# Fitting a nanobody to ferrous iron transport protein A

An arginine projects from a helix of the target, bacterial ferrous iron transport protein A, beside a patch of leucines and an exposed strand edge. A nanobody is modelled against this site. All structures and binding effects here are computed predictions, not experimental measurements.

Target sequence: MESVMKLSECRSGDIVLITEIDSHVSGTLRLRELGVLEGVDLKVIKSSNPMLLHVNESRIALDRELAAAISVNYMVSASGNQTC

Starting nanobody: EVQLLESGGGLVQAGDSLRLSCAASGRSVSDLAMGWFRQAPGKEREFVAAIIGSGGATYYADSVKGRFTISRDNAKNTVYLQMNSLKPEDTAIYYCAADRFPGVIGVDDPDEYDYWGQGTQVTVSS

Folding the sequences together gives this model.
């Protein structure tokens, strides 16, 4: 019953933990080179296109199509209920 | 092999507009993440603007937002930086940069861009 949440579905201000990156999608190797890895948390600064992310003290602009290849869980959201 | 060639720099007065061009060869500009950086004397290169993805999504540094516009012309394989309301603080060498993956870029880190032009000088006098 649990649905997989994608980074492309997140909103500005969300802090999420990356749980899986689909390695079959073009560009995911580049994401890993930029520090976007399973187990890394990130903050969504802007949920527009491009999405603007804060990862490891760097800002990354990401096309939303590629963001759909990244599975996440909330770490801390406006609700504050998720602990991962 | 990707090569980038900037043009359009020059000496202008505060309040003027200027358009920089970056002609690309070797690959289509729509298949690259494209950006502009600038370097003022005595400072490190700083991010100015980027255009990424097949739809041409744009992102700007806060210091230029609302004044500068990045665009691309796929028929001419060229990226432009339209600079309006120029200030003396905009004085710098402007560099065109590109990364081989069009959908993602580390916007603040010049080391994450694979290809660079030679730069074009923009000088804004008061």
């Amino acid at each position: 019953m649990e649905s997989v949440m994608k980074l492309s579905e997140c909103r500005s201000g969300d802090i999420v933990l990356i749980t899986e990156i689909d390695s079959h999608v073009s560009g995911t190797l580049r994401l890993r080179e930029l520090g976007v890895l399973e187990g890394v948390d990130l903050k969504v600064i802007k949920s527009s296109n491009p999405m603007l992310l804060h990862v490891n003290e760097s800002r990354i602009a990401l096309d939303r199509e590629l963001a759909a290849a990244i599975s996440v869980n909330y770490m801390v959201s406006a609700s504050g209920n998720q602990t991962c | 092999e990707v090569q980038l060639l900037e043009s359009g720099g020059g000496l202008v007065q505060a309040g003027d507009s200027l358009r920089l061009s970056c002609a690309a060869s070797g690959r289509s500009v729509s298949d690259l993440a494209m950006g502009w950086f600038r370097q003022a004397p005595g400072k490190e290169r700083e991010f100015v603007a980027a255009i990424i993805g097949s739809g041409g999504a744009t992102y700007y540094a806060d210091s230029v937002k609302g004044r500068f516009t990045i665009s691309r012309d796929n028929a001419k394989n060229t990226v432009y930086l339209q600079m309006n309301s120029l200030k003396p603080e905009d004085t710098a060498i402007y560099y065109c940069a590109a990364d081989r993956f069009p959908g993602v870029i580390g916007v603040d880190d010049p080391d994450e861009y694979d290809y660079w032009g030679q730069g074009t000088q923009v000088t804004v006098s008061s």

Numbering is sequential along each chain and follows no antibody scheme. Target residues are marked as such; all others belong to the nanobody.

Initially, Asp99 and Glu112 of the CDR3 loop form salt bridges with target Arg30. Val104 sits among the leucines, Ile105 and Val107 pair with the strand backbone, and CDR2 lies around target Pro50. Each design is compared with the parent, the best sequence so far, and its mutations are kept only if the prediction improves.

## Design 1: p.Ile52Val, p.Gly103Tyr

Problem: Ile52 in CDR2 touches target Pro50, Ala61 and Leu62, while Gly103 in CDR3 shares a backbone hydrogen bond with target Asp63. What do valine and tyrosine do here?

Solution: The calculation strongly disfavors them and finds no reliable pose. Lost packing or aromatic crowding could be responsible.

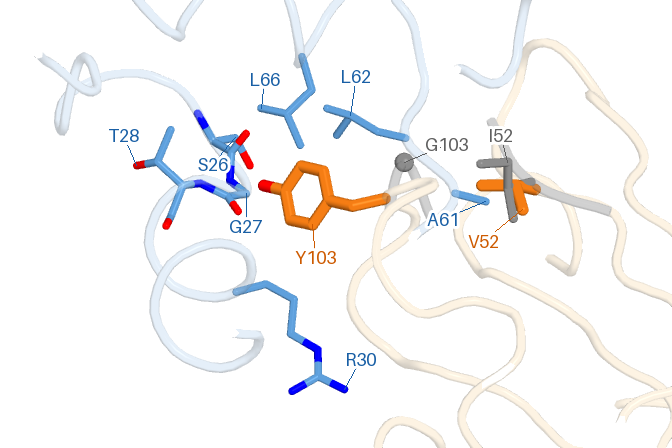
p.Gly103Tyr and p.Ile52Val are overlaid on the parent's pose, with old side chains gray, new ones orange and target residues, including Leu62 and Leu66, blue. The close-ups each come from a single predicted structure, whose polar contacts are dashed; the description keeps to bonds found in a majority of the models.

## Design 2: p.Ala57Tyr, p.Ile105Met, p.Glu112Val

Problem: Ala57 in CDR2 meets target Asn49 and Pro50, Ile105 pairs with target Ala61, and Glu112 engages target Arg30 and Leu34. How do these replacements fare?

Solution: Predicted binding is reduced, and the pose is uncertain. Valine cannot keep Glu112's salt bridge, though any of the mutations might contribute.

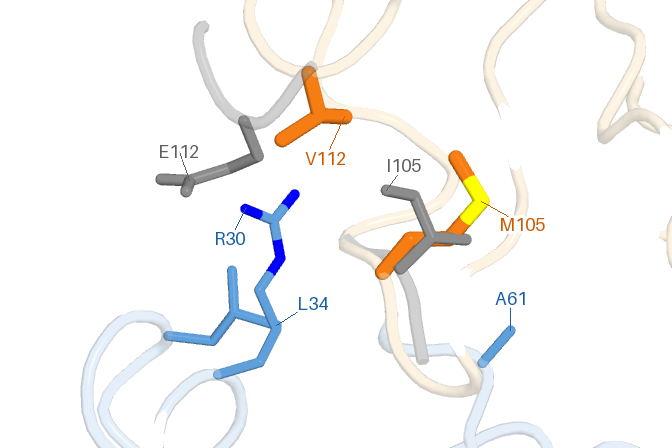
p.Ile105Met and p.Glu112Val appear with target Arg30, Leu34 and Ala61.

## Design 3: p.Ile52Leu, p.Thr58Leu, p.Gly106Met

Problem: Ile52 contacts target Pro50, Ala61 and Leu62. Thr58 only grazes target Pro50, as Gly106 does target Leu34, Arg59 and Ile60. What follows from two leucines and a methionine?

Solution: Predicted binding is improved, and this becomes the parent. Met106 rests against target Leu34 and Ser58, Leu52 retains only target Ala61, and Leu58 stays peripheral. Methionine plausibly fills space between helix and strand, but its effect is not isolated.

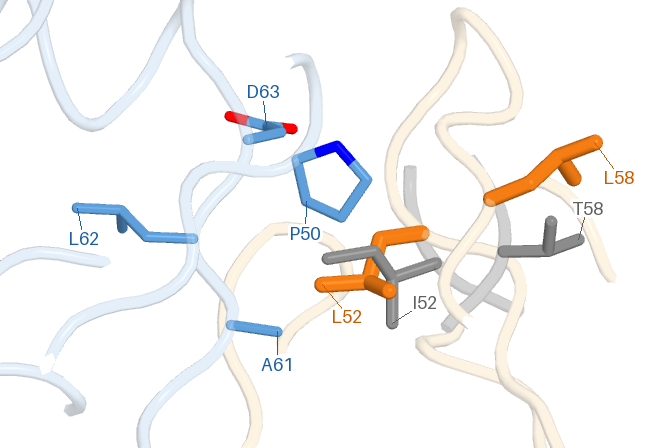
p.Ile52Leu and p.Thr58Leu appear with target Pro50, Ala61 and Leu62.

## Design 4: p.Val104Ile

Problem: Val104 nestles among target Arg30, Leu31, Leu34, Leu62 and Leu66. What does an extra carbon do?

Solution: It is expected to reduce affinity. Isoleucine keeps those neighbors and adds target Ile60, so contacts alone do not explain the loss. The pocket may already be full with valine.

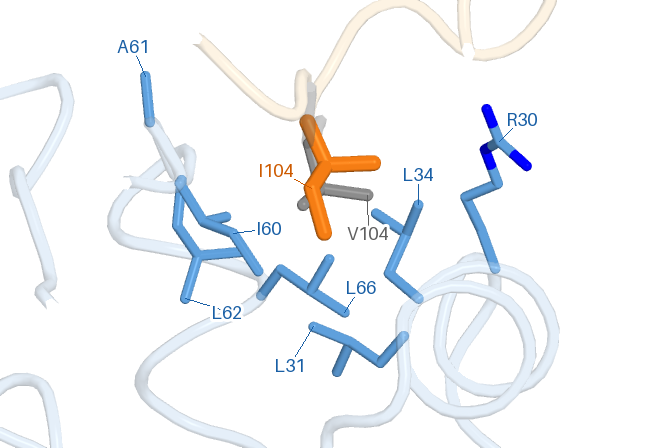
p.Val104Ile is shown among target Leu31, Leu34, Ile60 and Leu62.

## Design 5: p.Phe101Val, p.Asp108Leu

Problem: In CDR3, Phe101 leans on target Arg30, and Asp108 forms a salt bridge with target Arg59. How do aliphatic side chains compare?

Solution: By the model, this design is far less likely to bind, and it has no dependable pose. Removing the charge opposite target Arg59 is one plausible cause.

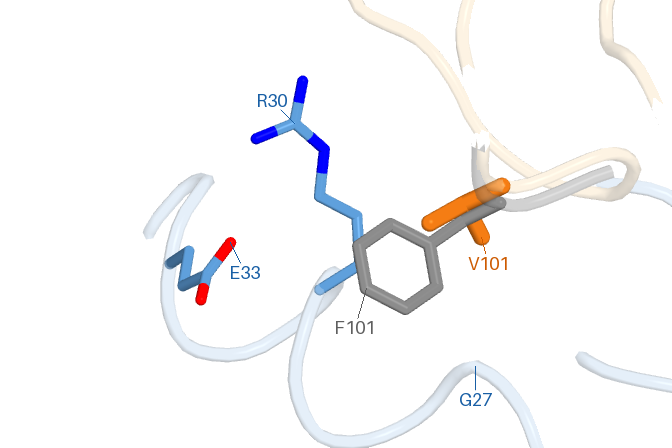
p.Phe101Val appears with target Gly27, Arg30 and Glu33.

## Design 6: p.Ala57Val

Problem: Ala57 lies against the target loop at Asn49 and Pro50. Does valine suit that surface?

Solution: The calculation disfavors it. Valine touches the same residues, while Leu52 loses target Ala61 and other contacts rearrange. A branched side chain may nudge CDR2 out of place.

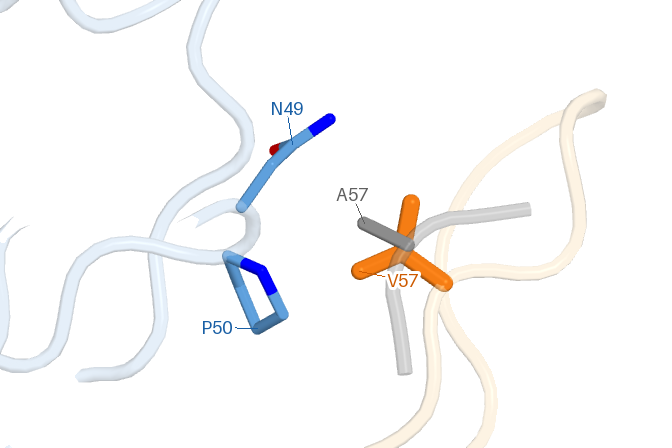
p.Ala57Val is shown beside target Asn49 and Pro50.

## Design 7: p.Phe101Asp, p.Gly103Leu

Problem: Phe101 rests on target Arg30, and Gly103 meets target Asp63 through its backbone alone. What happens with aspartate and leucine?

Solution: Predicted binding is greatly improved, and both mutations enter the parent. Asp101 stays against target Arg30 and hydrogen-bonds to the backbone of target Gly27. Leu103 preserves the backbone bond while covering target Asp63 and Leu66. An acid near arginine and added hydrophobic burial could both help, though their shares are unknown.

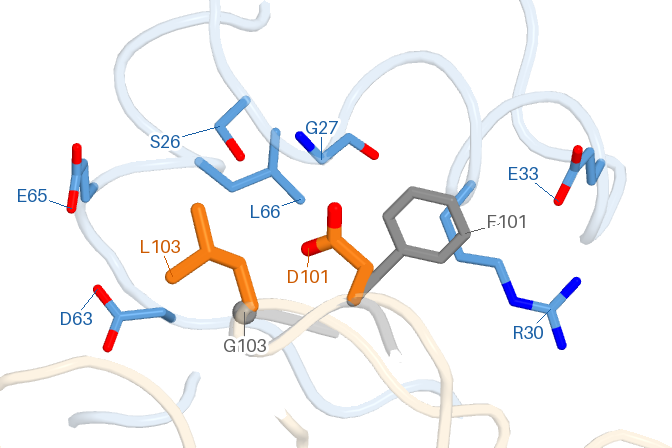
p.Gly103Leu and p.Phe101Asp appear with target Gly27, Arg30, Asp63 and Leu66.

## Design 8: p.Asp108Asn

Problem: Asp108 pairs with the charge of target Arg59. Can a similarly sized amide stand in?

Solution: It is expected to reduce affinity sharply. Asn108 bonds to the backbone of target Arg59, but the salt bridge disappears, along with some nearby strand packing. Since the shape hardly changes, charge probably matters here.

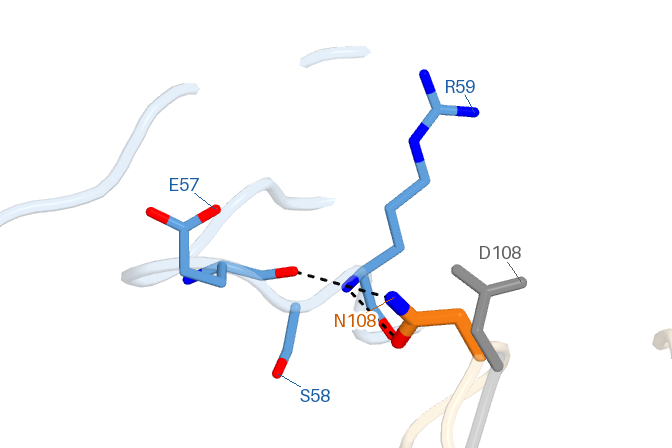
p.Asp108Asn is shown with target Glu57, Ser58 and Arg59.

## Design 9: p.Tyr59Phe, p.Arg100Leu, p.Leu103Pro

Problem: Tyr59 touches target Pro50 and Leu52 and hydrogen-bonds to target Arg59. Arg100 bridges to target Glu33, and Leu103 covers target Asp63 and Leu66. How does this combination fare?

Solution: It is strongly disfavored by the calculation. Phe59 lacks the hydrogen bond, Leu100 finds no lasting partner, and Pro103 retains only the backbone bond. The missing salt bridge and leucine packing are likely contributors.

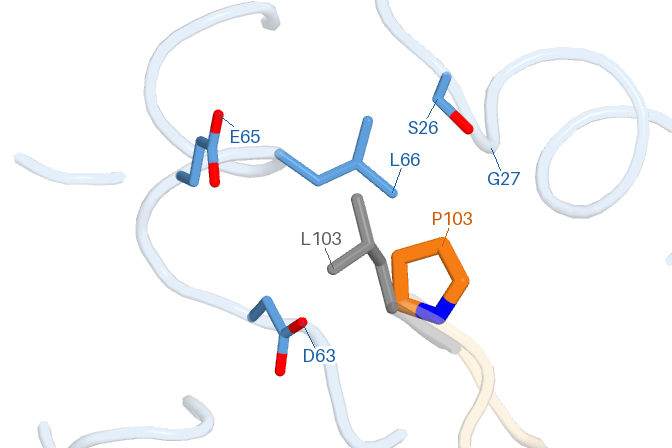
p.Leu103Pro appears with target Asp63, Glu65 and Leu66.

## Design 10: p.Leu103Ile, p.Ile105Met, p.Glu112Met

Problem: Leu103 contacts target Asp63 and Leu66, Ile105 lies on target Ala61, and Glu112 bridges to target Arg30. What do these hydrophobic replacements do?

Solution: Predicted binding is greatly reduced, with no trustworthy placement. As in design 2, Ile105 and the charge of Glu112 are lost together, so their effects cannot be separated.

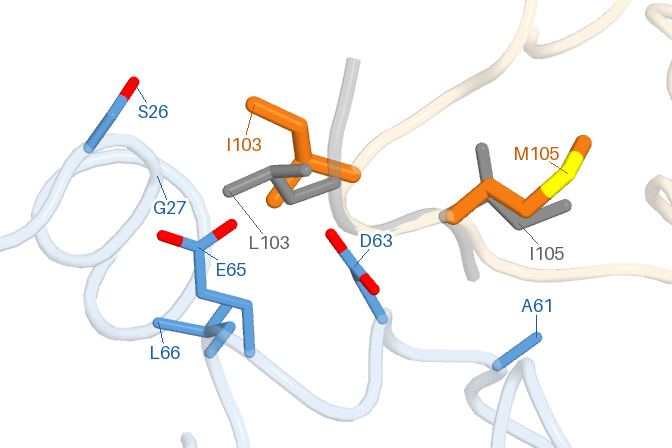
p.Leu103Ile and p.Ile105Met appear with target Ala61, Asp63 and Leu66.

## Design 11: p.Arg100Lys, p.Leu103Tyr, p.Val104Gly

Problem: Arg100 pairs with target Glu33, Leu103 covers target Asp63 and Leu66, and Val104 occupies the leucine pocket. What comes of redistributing their bulk?

Solution: The model finds binding far less likely and settles on no clear pose. Glycine would empty the pocket and loosen the loop, and tyrosine may fit poorly next door.

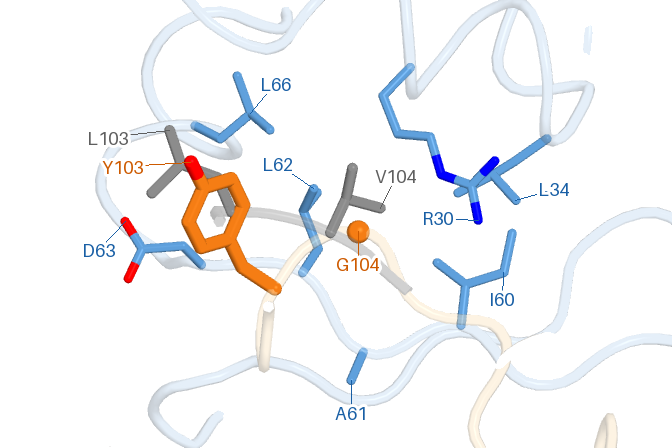
p.Val104Gly and p.Leu103Tyr are shown with target Leu34, Leu62 and Leu66.

## Design 12: p.Leu58Thr, p.Asp101Pro, p.Leu103Gly

Problem: Leu58 skims target Asn49 and Pro50, Asp101 meets target Gly27 and Arg30, and Leu103 covers target Asp63 and Leu66. What do two reversions and a proline do?

Solution: The calculation heavily disfavors them. Thr58 gains a backbone hydrogen bond to target Lys46, but Pro101 has no stable contact and Gly103 keeps only its backbone bond. Undoing the gains of design 7 probably dominates.

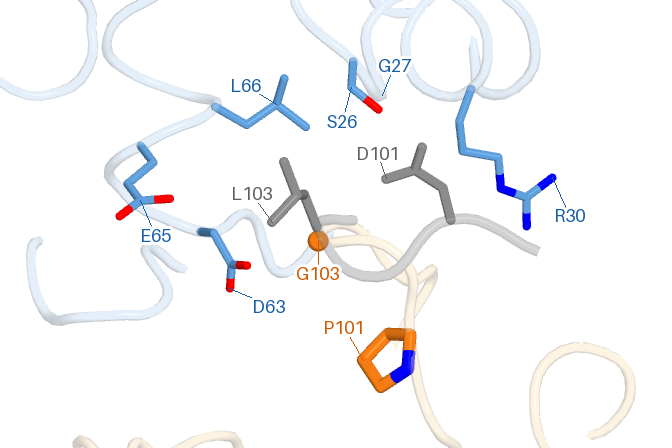
p.Leu103Gly and p.Asp101Pro appear with target Gly27, Arg30 and Asp63.

## Design 13: p.Tyr59Leu

Problem: Tyr59 in CDR2 lies against target Pro50 and Leu52 and hydrogen-bonds to target Arg59. How does leucine compare?

Solution: It is expected to enhance affinity and joins the parent. Leu59 only brushes target Pro50, Leu52 and Ala61, while Val104 regains target Leu31, a contact lost in design 7. The local contacts do not explain the gain; perhaps a smaller residue lets CDR3 settle better.

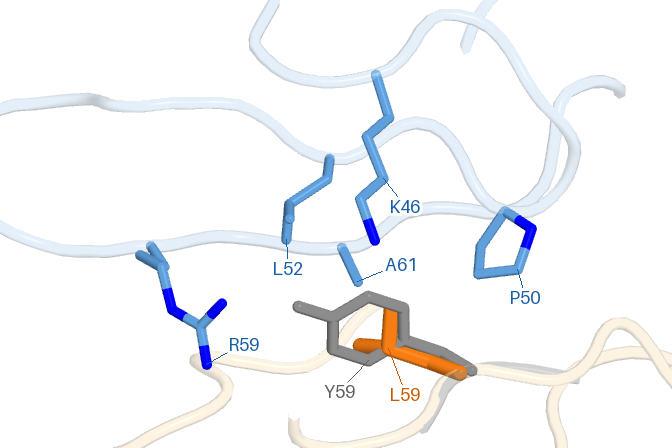
p.Tyr59Leu is shown with target Pro50, Leu52 and Arg59.

## Design 14: p.Asp99Glu, p.Met106Ile

Problem: Asp99 bridges to target Arg30, and Met106 spans target Leu34, Ser58 and Ile60. Do these conservative mutations matter?

Solution: Predicted binding is sharply reduced. Glu99 keeps the salt bridge, but Ile106 no longer reaches target Ser58, and Arg100 loses target Arg30 and Glu33. The longer acid or the branched isoleucine may distort the loop.

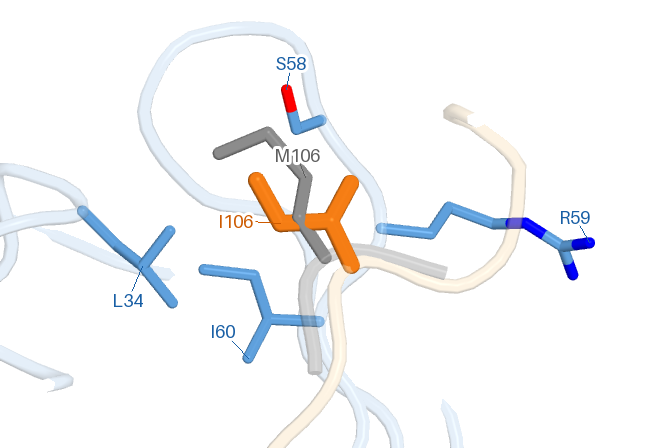
p.Met106Ile appears with target Leu34, Ser58 and Ile60.

## Design 15: p.Val107Leu, p.Glu112Asp

Problem: Val107 lies along target Arg59, Ile60 and Ala61, and Glu112 bridges to target Arg30. What if the first grows and the second shrinks?

Solution: The design is much less likely to bind, by the model. Leu107 keeps its backbone bond but trades target Ile60 for target Leu52. Asp112 loses the salt bridge, probably for lack of reach. Either change could be costly.

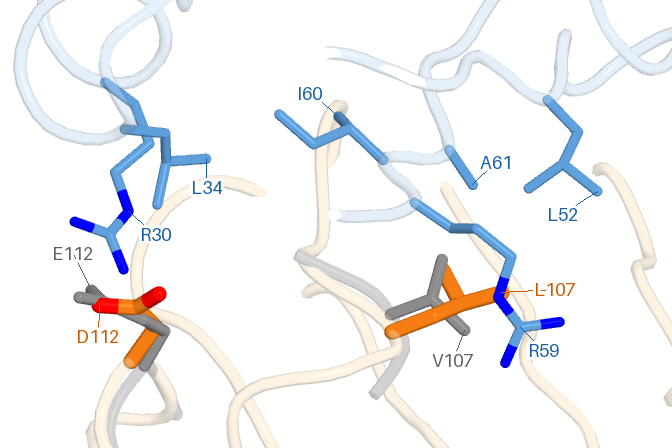
p.Val107Leu and p.Glu112Asp appear with target Arg30, Leu52 and Arg59.

## Design 16: p.Ile105Glu

Problem: Ile105 meets target Ala61 through both packing and a backbone hydrogen bond. Does an acid suit this position?

Solution: The calculation strongly disfavors it and yields no reliable pose. Placing a charge against alanine's methyl group probably costs hydration with little in return.

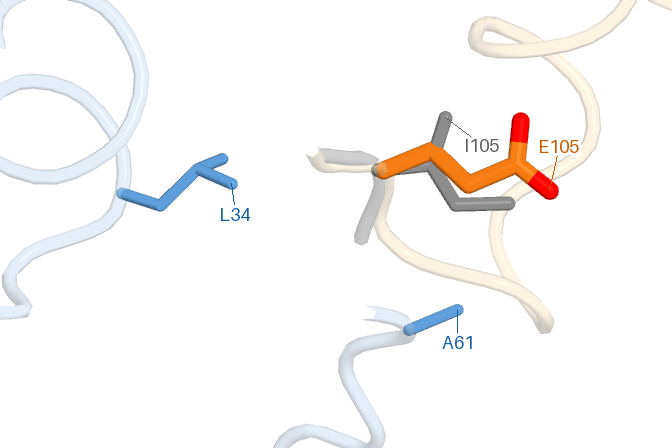
p.Ile105Glu is shown with target Leu34 and Ala61.

## Design 17: p.Leu52Ala, p.Leu103Met

Problem: Leu52 touches target Leu62, and Leu103 covers target Asp63 and Leu66. How do alanine and methionine fare?

Solution: They are expected to reduce affinity. Met103 additionally reaches target Ser26 and Glu65, but Ala52 makes scant contact and Val104 loses target Arg30, Leu34 and Leu66. Gains at the rim seem unable to offset a loosened core.

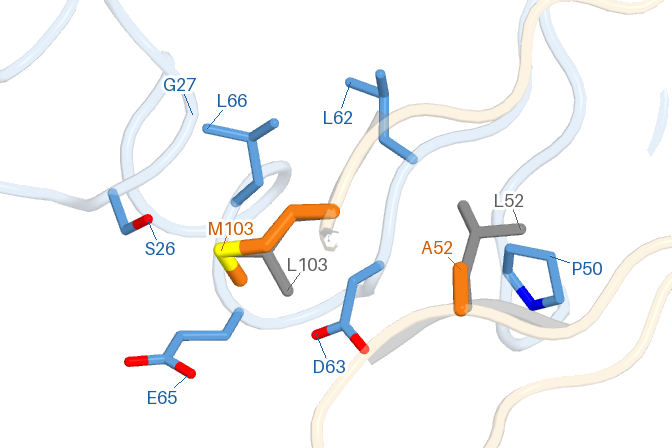
p.Leu103Met and p.Leu52Ala appear with target Ser26, Leu62, Glu65 and Leu66.

## Design 18: p.Ile105His

Problem: Ile105 rests on target Ala61 and pairs with its backbone. What does an imidazole ring do?

Solution: Predicted binding is greatly reduced. His105 keeps the backbone bond without the packing, and CDR2 contacts shift. Together with design 16, this suggests that isoleucine's nonpolar shape matters.

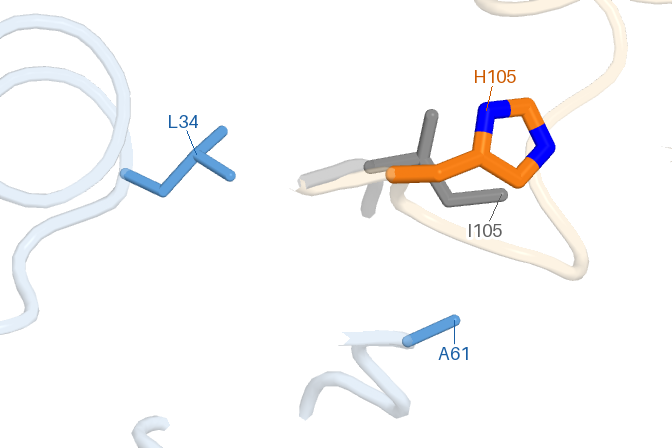
p.Ile105His appears with target Leu34 and Ala61.

## Design 19: p.Asp101Glu

Problem: In the current parent, Asp101 simply lies against target Arg30. What does a longer acid change?

Solution: Predicted binding is essentially unchanged, so the parent stays. Glu101 touches target Gly27 and Arg30, suggesting room for either acid.

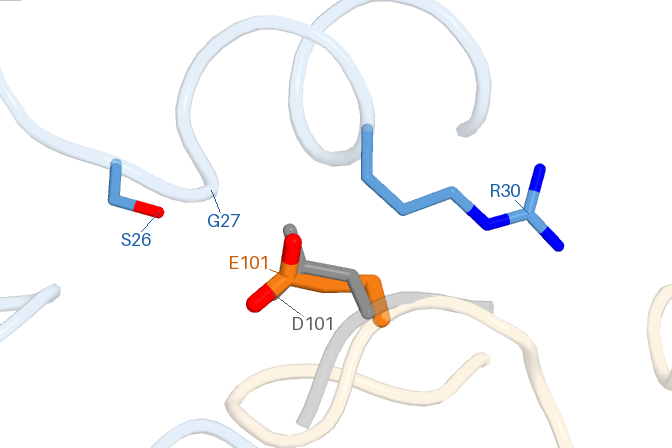
p.Asp101Glu is shown with target Ser26, Gly27 and Arg30.

## The resulting nanobody

Design 13 is the best overall, with predicted binding far better than at the start. It carries p.Ile52Leu, p.Thr58Leu, p.Tyr59Leu, p.Phe101Asp, p.Gly103Leu and p.Gly106Met.

Final sequence: EVQLLESGGGLVQAGDSLRLSCAASGRSVSDLAMGWFRQAPGKEREFVAAILGSGGALLYADSVKGRFTISRDNAKNTVYLQMNSLKPEDTAIYYCAADRDPLVIMVDDPDEYDYWGQGTQVTVSS

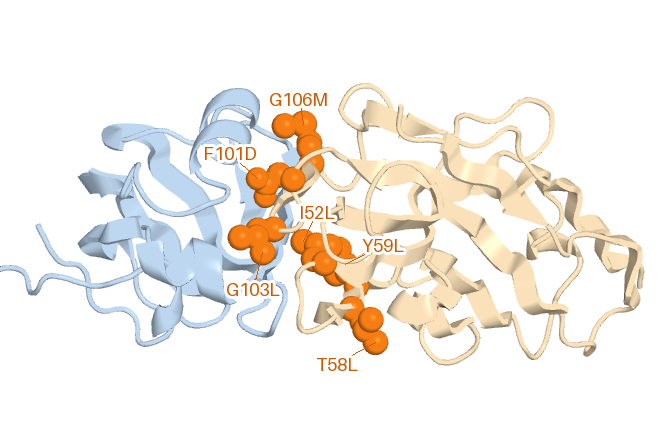
The whole complex shows the target in pale blue and the nanobody in pale orange, with mutated side chains as orange spheres.

## What this target wants

The predictions favor a hydrophobic CDR3 segment whose backbone pairs with target Arg59, Ala61 and Asp63. Val104 fits the leucine pocket, while Ile105 and Val107 lie along the strand. Leu103 and Met106 extend the packing, although each arrives alongside other mutations.

Around this core, they favor complementary charges: Asp99 and Glu112 at target Arg30, either acid at position 101, Arg100 at target Glu33, and Asp108 at target Arg59. The need for charge is clearest at Asp108. In CDR2, they prefer alanine to valine at 57 and leucine to tyrosine at 59.

The calculations argue against enlarging Val104, putting polar residues at 105 or neutralizing Asp108. Less directly, they warn against shortening or neutralizing Glu112 and against trading core packing for contacts at the rim.